A surface built from short helices and loops poses a mixed chemical problem. A binder has to cover its aromatic and other oily side chains while accommodating the charges and exposed backbone groups among them. The target here is AlpA, a putative DNA-binding transcriptional regulator from Actinomycetes, and the binder is an antibody Fv. All structures and outcomes come from a prediction model, and real binding may differ.

Target sequence: MAAATKSRPRPGYANTDQAAAYLGVAKQTLANWRSTGRGPKFSRRGRVVRYRWADLDAWMAGEQR

Starting design: VH: QVQLVQSGSELKKPGASVKVSCKASEYTSKYYVINWVKQAPGQGFEWMGWIFTYIGTLTYAQGFTGRFVFSLDTSVSTAYLQISSLKAEDTATYYCANRIESYFQYWGQGTTVTVSS VL: DVVMTQTPPSLPVNPGEPASISCRSSQSLLGSDGITTLHWYLQKPGQSPQLLIYKVSNRASGVPDRFSGSGSGTDFTLKISWVEAEDVGVYFCSQFRLSRSTFGGGTKLEIK

Folding the sequences together gives this model.
Amino acid sequence: MAAATKSRPRPGYANTDQAAAYLGVAKQTLANWRSTGRGPKFSRRGRVVRYRWADLDAWMAGEQR
Amino acid sequence: QVQLVQSGSELKKPGASVKVSCKASEYTSKYYVINWVKQAPGQGFEWMGWIFTYIGTLTYAQGFTGRFVFSLDTSVSTAYLQISSLKAEDTATYYCANRIESYFQYWGQGTTVTVSS
Amino acid sequence: DVVMTQTPPSLPVNPGEPASISCRSSQSLLGSDGITTLHWYLQKPGQSPQLLIYKVSNRASGVPDRFSGSGSGTDFTLKISWVEAEDVGVYFCSQFRLSRSTFGGGTKLEIK
């Protein structure tokens, strides 16, 4: 009965390209949101921007209102 | 540019299972989101949900949370739709489609599943 | 879930005449990014669907400029300024919000 799933292990973070694809928005939309204090929570480590997958899900849940 | 090639059409009896494949032609695409869409004969489209090929996260549309399973084999760039306990109402053409931002840019050729006694 | 209501379900048209198809959503399709995620597809007889118009008014590659899309909020229109025989098929609107999609019921365009 159970289907075999061969998906990759979920990494802890998404980069901007992955987050944009996941949310269905343009990459520039995420960049604009970061600069204006809108959109999903993100973190910056050095020059690298990253998103927790749970934060992307939480942001989408909040937008349903 | 992505081409999606689906497995061949199938004739099934009620109660059987079917597994439709959707192979992406592009090796370097790591970010595509495969959506599954049902079109019953002479009818419009029902969105069934999607699977994110990079990490396997998925969503099923309401009405497709039971007998329908999306899965991946990333080693061969292939997404699958499995339908168990087939019913006559499952007779349809099933499409996979690659989502770009919010729209379906690339569509597979469709796989017709016919469920008849 | 966002309900998409499409009218008319059937649209017979003489060649060379205009055509207009309406699509209404049960909720606004305007996202917080200012983008309205309403799209149009055409399924020609015996073919897979193809993208026609994305984000309300943007023509997909290869789509003639006689096709145009308009609308905002919950009300949207696809217009063909001049119908040709090759335009026959079923036209579908769709929405995408918060990673979920739904389709309108379709409009079958036929040549009288």
């Amino acid at each position: 009965m159970a289907a075999a799933t061969k998906s990759r292990p979920r990494p802890g973070y998404a980069n901007t390209d992955q987050a944009a694809a996941y949310l269905g928005v343009a990459k520039q939309t995420l960049a604009n949101w970061r600069s204006t204090g809108r959109g999903p929570k993100f973190s910056r480590r050095g020059r690298v921007v990253r998103y927790r997958w749970a934060d992307l899900d939480a942001w989408m849940a909040g937008e349903q209102r | 540019q992505v081409q999606l090639v689906q497995s061949g059409s199938e004739l099934k009896k009620p109660g059987a299972s079917v597994k439709v494949s959707c192979k992406a032609s592009e090796y370097t695409s790591k970010y595509y989101v495969i959506n599954w869409v049902k079109q019953a004969p002479g009818q419009g489209f029902e969105w069934m949900g999607w699977i994110f090929t990079y990490i396997g996260t998925l969503t099923y549309a309401q009405g497709f949370t039971g007998r329908f399973v999306f899965s991946l084999d990333t080693s061969v760039s292939t997404a699958y739709l499995q339908i168990s306990s087939l019913k006559a109402e499952d007779t349809a053409t099933y499409y996979c489609a690659n989502r770009i931002e919010s729209y379906f840019q690339y569509w597979g050729q469709g796989t017709t599943v016919t469920v008849s006694s | 879930d966002v309900v998409m209501t499409q009218t008319p379900p059937s649209l017979p048209v003489n060649p060379g005449e205009p055509a207009s198809i309406s699509c209404r959503s049960s909720q606004s399709l305007l996202g917080s990014d200012g983008i309205t995620t309403l799209h149009w597809y055409l399924q020609k007889p015996g073919q897979s669907p193809q993208l026609l118009i994305y984000k309300v008014s943007n023509r997909a590659s290869g789509v003639p400029d006689r096709f145009s899309g308009s609308g905002s909020g919950t009300d949207f229109t696809l217009k063909i300024s001049w119908v040709e025989a090759e335009d026959v098929g079923v036209y579908f609107c769709s929405q995408f919000r918060l990673s979920r999609s739904t389709f309108g019921g379709g409009t079958k365009l036929e040549i009288k």

Numbering is sequential along each chain. Binder residues are marked VH or VL, and all others belong to the target.

## Mutant 1: VH 55 and 102

Carrying VH I55->L and VH S102->D, the binder is predicted to attach about as firmly as the starting design. In CDR-H2, leucine keeps isoleucine's contact with W53 and trades R10 for P11. The CDR-H3 aspartate, like the serine, only grazes G24. Neither edit is kept.

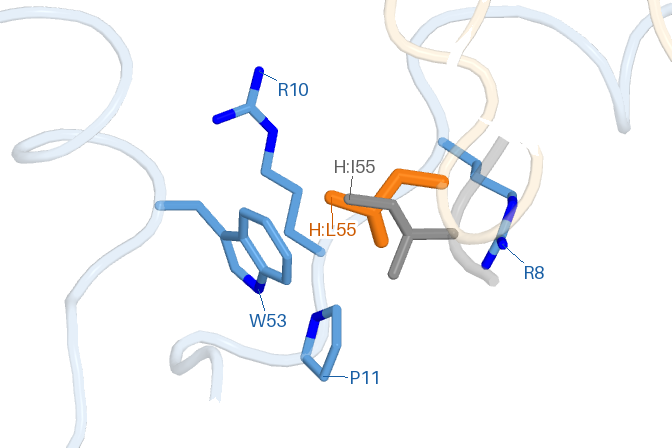
VH I55->L near target R10, P11 and W53, with the old side chain gray, the new one orange and the target blue. Dashes in these pictures mark polar contacts in a single prediction; a bond that most other predictions lack is treated as absent in the text.

## Mutant 2: VH 31

The VH Y31->R variant's engagement with the target likely remains steady. The CDR-H1 tyrosine rests against Q18, while arginine finds no lasting partner. Contacts gained elsewhere may compensate, including VL S99 against M60.

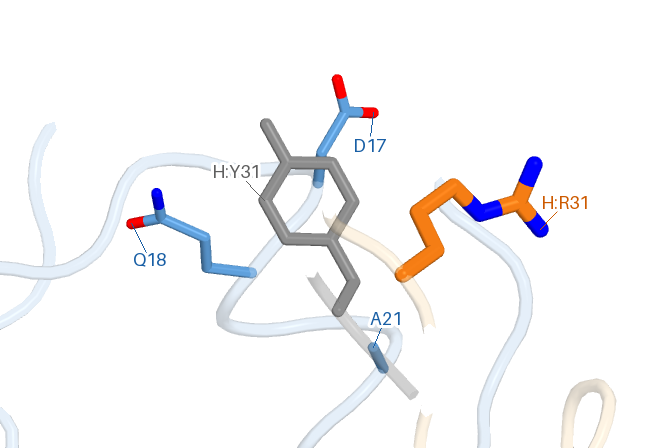
VH Y31->R with target D17, Q18 and A21.

## Mutant 3: VH 55

Following VH I55->T, predicted binding is about as strong as before. The smaller, more polar threonine loses R10 but still meets W53, which may be enough here. The binder shifts, and VH F52 slips off A21.

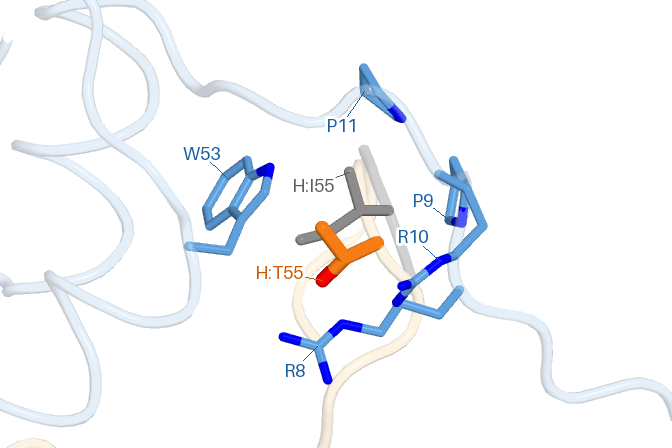
VH I55->T with target R10, P11 and W53.

## Mutant 4: VL 98

Carrying VL L98->G, the binder is expected to attach more firmly. The CDR-L3 leucine lies against E63 and Q64, polar company for an oily group. Glycine instead hydrogen-bonds to Q64 through its backbone, perhaps because the loop can now settle closer. VH R99 also gains a hydrogen bond to the Y22 backbone, and VL D33 gains one to T29. This becomes the best design so far.

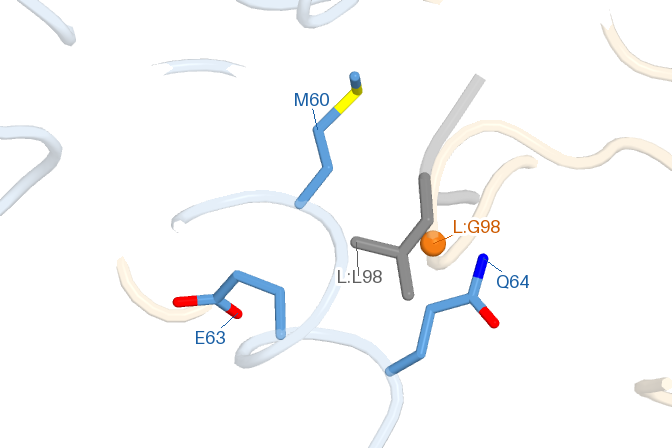
VL L98->G with target M60, E63 and Q64.

## Mutant 5: VH 99

The VH R99->I variant's predicted engagement fades sharply. This CDR-H3 arginine hydrogen-bonds to the backbone of A21 and Y22, near a helix end where carbonyl oxygens typically need donors. Isoleucine offers none and leans on G24 instead, which probably explains the drop. New backbone bonds from VH E101 and VH S102 to G24 do not make up for it.

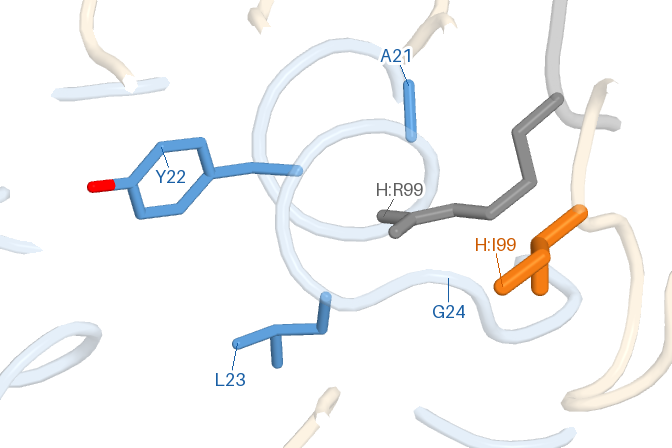
VH R99->I with target A21, Y22, L23 and G24.

## Mutant 6: VH 31

Following VH Y31->I, modelled binding is about as strong as in the best design so far. Isoleucine gives up the tyrosine's contacts with Q18 and A21, and hydrogen bonds from VH Y54 to Q18 and VL D33 to T29 also disappear. The ring seems dispensable, as in mutant 2.

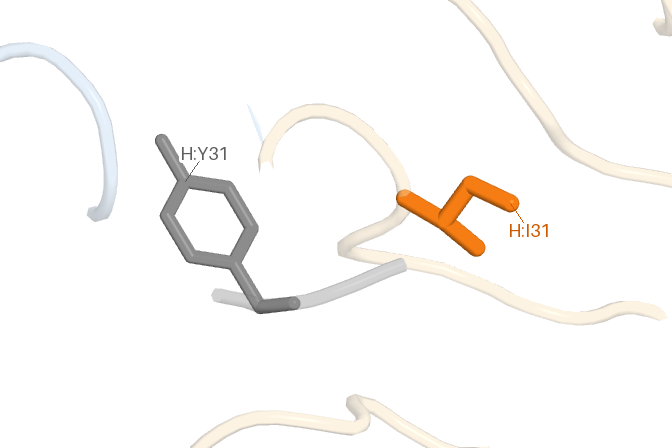
VH Y31->I, with the old binder overlaid on the new pose and no target residue near enough to draw.

## Mutant 7: VL 96 and 98

Carrying VL F96->V and VL G98->L, the binder is predicted to attach less firmly. In CDR-L3, valine fails to reach G24, which the phenylalanine ring covers. Leucine returns to E63 and Q64 in place of glycine's backbone bond. Undoing mutant 4 plausibly contributes, so the valine's own cost is unclear.

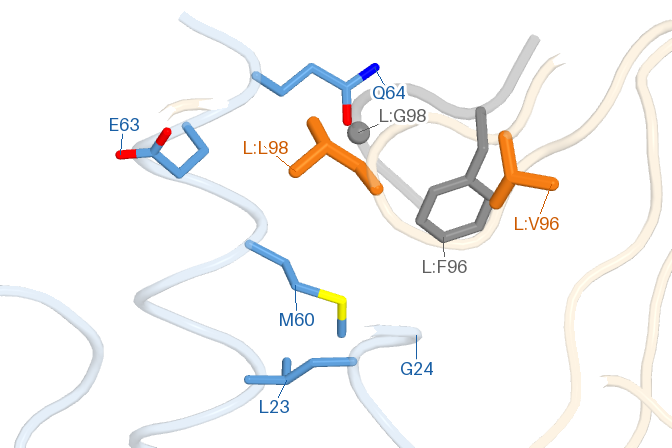
VL F96->V and VL G98->L with target G24, E63 and Q64.

## Mutant 8: VH 54 and 99

With VH Y54->N and VH R99->D, engagement likely fades a great deal. The CDR-H2 tyrosine sits against P11, Q18 and W53 and hydrogen-bonds to R8 and Q18, whereas asparagine holds nothing steadily. The binder adopts a different pose, with the aspartate forming a salt bridge to R38. Like isoleucine, aspartate cannot replace arginine's donors to A21 and Y22, though either edit could be responsible.

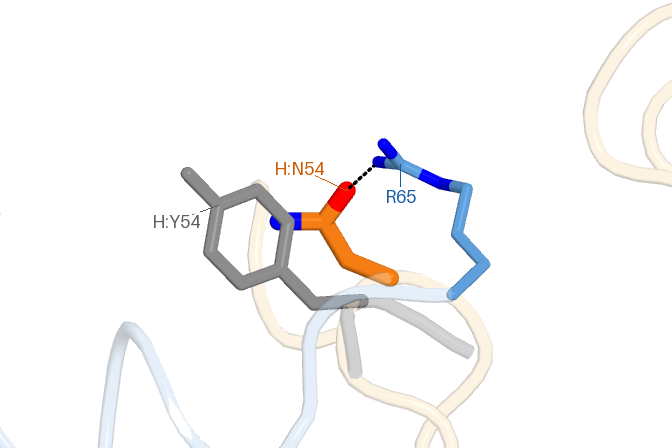
VH Y54->N near target R65, with the old binder overlaid on the new pose.

## Mutant 9: VL 32 and 98

Following VL S32->R and VL G98->E, predicted binding is weaker. The CDR-L1 serine only brushes the target, while arginine lies against W59 and bonds to its backbone. Glutamate, however, loses glycine's bond to Q64 and finds no replacement. Its charge may be unwelcome near E63, but the two edits cannot be separated.

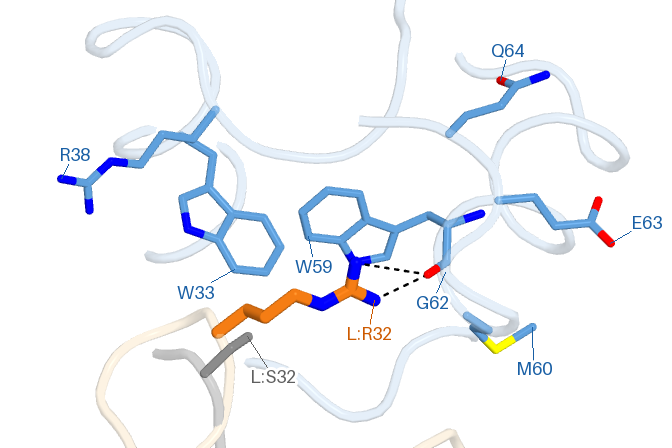
VL S32->R with target W33, R38, W59 and E63.

## Mutant 10: VH 33 and 102

Carrying VH V33->I and VH S102->A, the binder is expected to attach far less firmly. The CDR-H1 valine touches A21, but the longer isoleucine meets Y22. The binder shifts, pulling VH I55 off W53 and VH T57 off Y22. Alanine, like serine, just skims G24. Crowding at VH 33 is plausible, though neither edit is tested alone.

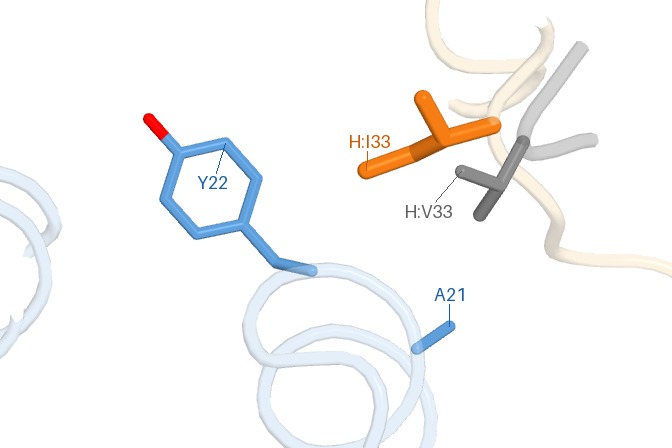
VH V33->I with target A21 and Y22.

## Mutant 11: VH 54

The VH Y54->F variant's engagement likely holds steady. The binder shifts, losing this residue's hydrogen bonds and its contact with P11, but the ring stays against Q18 and W53. The aromatic surface appears to matter more than the hydroxyl.

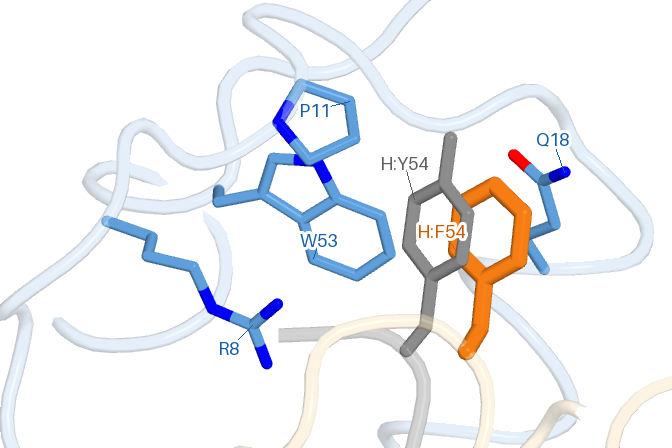
VH Y54->F with target R8, P11, Q18 and W53.

## Mutant 12: VH 101

Following VH E101->Q, computed binding is about as strong as before. Both side chains lie along V25 and A26 from CDR-H3. These neighbors are uncharged, so shape probably counts for more than charge.

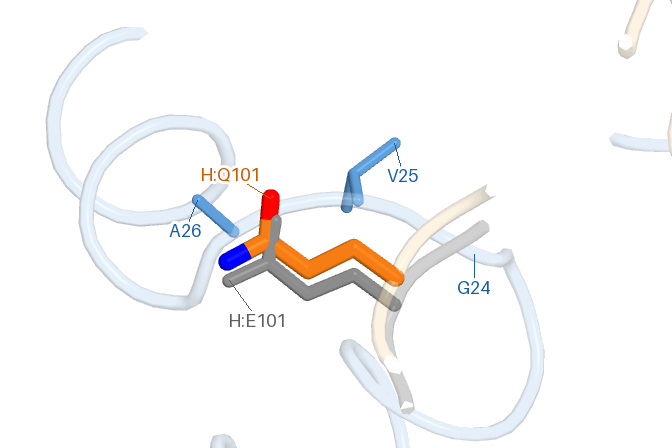
VH E101->Q with target G24, V25 and A26.

## Mutant 13: VH 56

Carrying VH G56->W, the binder is predicted to attach less firmly. The CDR-H2 glycine scarcely reaches R8, while tryptophan presses against K6 and R8 and the binder shifts. Added contact with a probably mobile tail may not repay the disturbance to the loop.

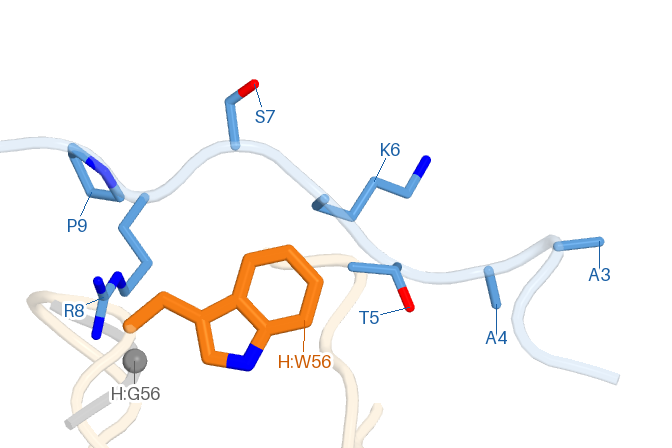
VH G56->W with target K6, S7 and R8.

## Mutant 14: VH 31 and VL 32

With VH Y31->N and VL S32->Y, engagement likely fades. Asparagine abandons Q18 and A21, while the new VL tyrosine settles against W59 and E63. The bonds from VL G98 to Q64 and VH Y54 to Q18 are lost. Since VH 31 tolerates other replacements, bulk at VL 32 is the likelier culprit, though this is unproven.

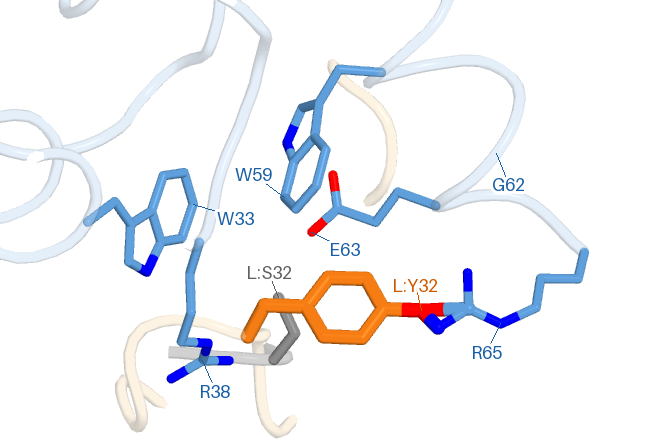
VL S32->Y with target W33, R38, W59 and E63.

## Mutant 15: VH 58 and 104

Following VH L58->T and VH F104->L, predicted binding is stronger. The CDR-H2 leucine only grazes A2, and neither new side chain keeps a target contact, nor does the original CDR-H3 phenylalanine. Elsewhere, VH Y54 now meets R8 and VH T74 meets S7. The effect may be indirect, as the contacts offer little explanation. Both edits join VL L98->G in the best design so far.

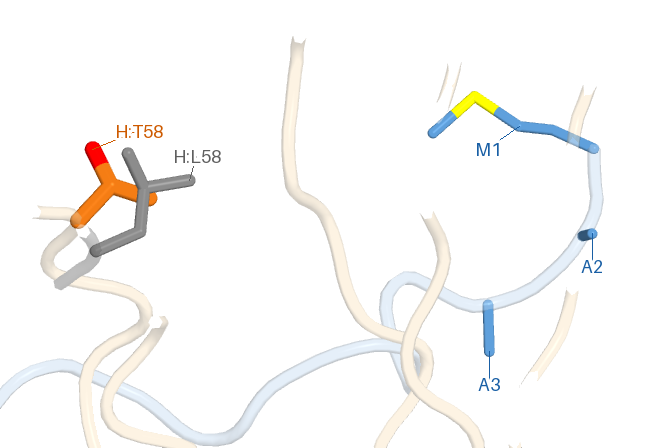
VH L58->T with target M1, A2 and A3.

## Mutant 16: VH 55 and VL 32

Carrying VH I55->V and VL S32->T, the binder is expected to attach less firmly. Valine touches R10 and P11 but loses W53, which isoleucine, leucine and threonine all reach. The VL threonine lacks the backbone hydrogen bond to R38 that serine makes in the best design so far. Either loss could matter.

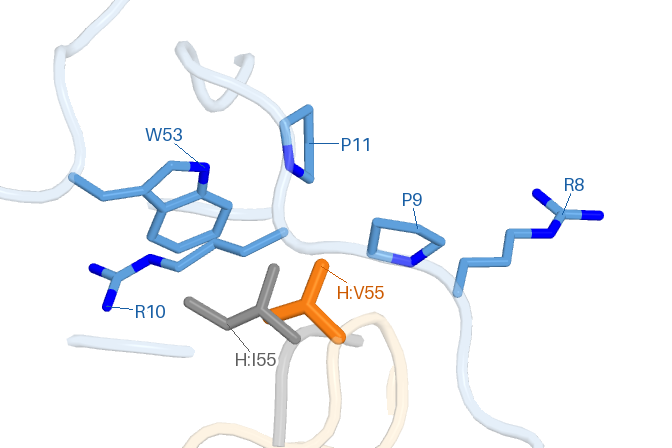
VH I55->V with target R10, P11 and W53.

## Mutant 17: VL 37 and 99

With VL T37->S and VL S99->G, engagement likely intensifies. Neither residue at VL 37, in CDR-L1, holds the target. In CDR-L3, glycine gives up serine's bond to the L23 backbone and most of its contact with M60. Yet VL F96 now reaches L23, and VL R97 bonds to the E63 backbone. A more pliable loop could explain this, although the credit belongs to the pair. Both edits are kept.

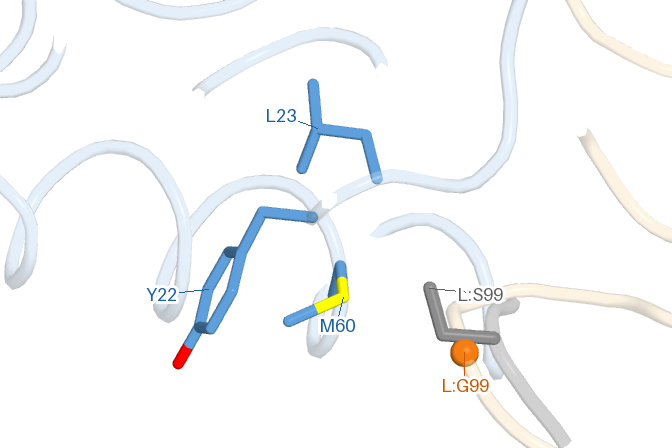
VL S99->G with target Y22, L23 and M60.

## What the target wants

Mutant 17 is the best design overall, predicted to bind far better than the start. It carries VH L58->T and F104->L, with VL T37->S, L98->G and S99->G.

Final design: VH: QVQLVQSGSELKKPGASVKVSCKASEYTSKYYVINWVKQAPGQGFEWMGWIFTYIGTTTYAQGFTGRFVFSLDTSVSTAYLQISSLKAEDTATYYCANRIESYLQYWGQGTTVTVSS VL: DVVMTQTPPSLPVNPGEPASISCRSSQSLLGSDGITSLHWYLQKPGQSPQLLIYKVSNRASGVPDRFSGSGSGTDFTLKISWVEAEDVGVYFCSQFRGGRSTFGGGTKLEIK

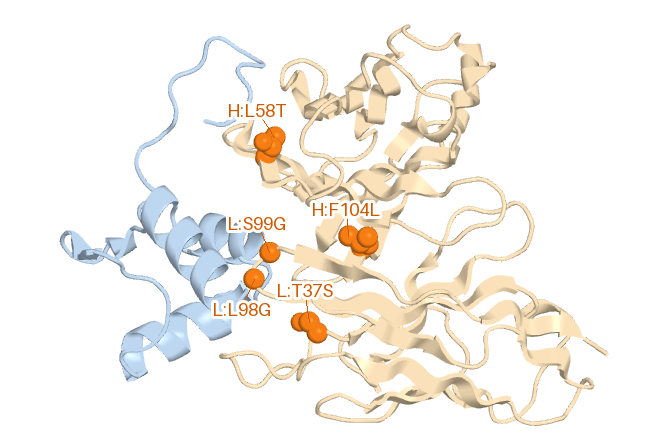
The final complex, with the target pale blue, the binder pale orange and side chains that differ from the start as orange spheres.

The predictions favor arginine at VH 99, donating hydrogen bonds to the A21 and Y22 backbone. Around it, the retained aromatics VH W50, F52 and Y54 cover Q18, Y22 and W53, with phenylalanine also acceptable at VH 54. VH 55 appears to need a side chain that stays on W53, while VH 31 and VH 101 tolerate change.

On the VL side, the predictions favor glycine at 98 and, alongside serine at 37, glycine at 99. This CDR-L3 hydrogen-bonds to the target from E63 to R65 while VL F96 covers L23 and G24.

They argue against removing the VH 99 arginine or putting tryptophan at VH 56. More tentatively, since the evidence comes from paired edits, they favor keeping VH V33 and VL S32 and avoiding larger side chains at either position.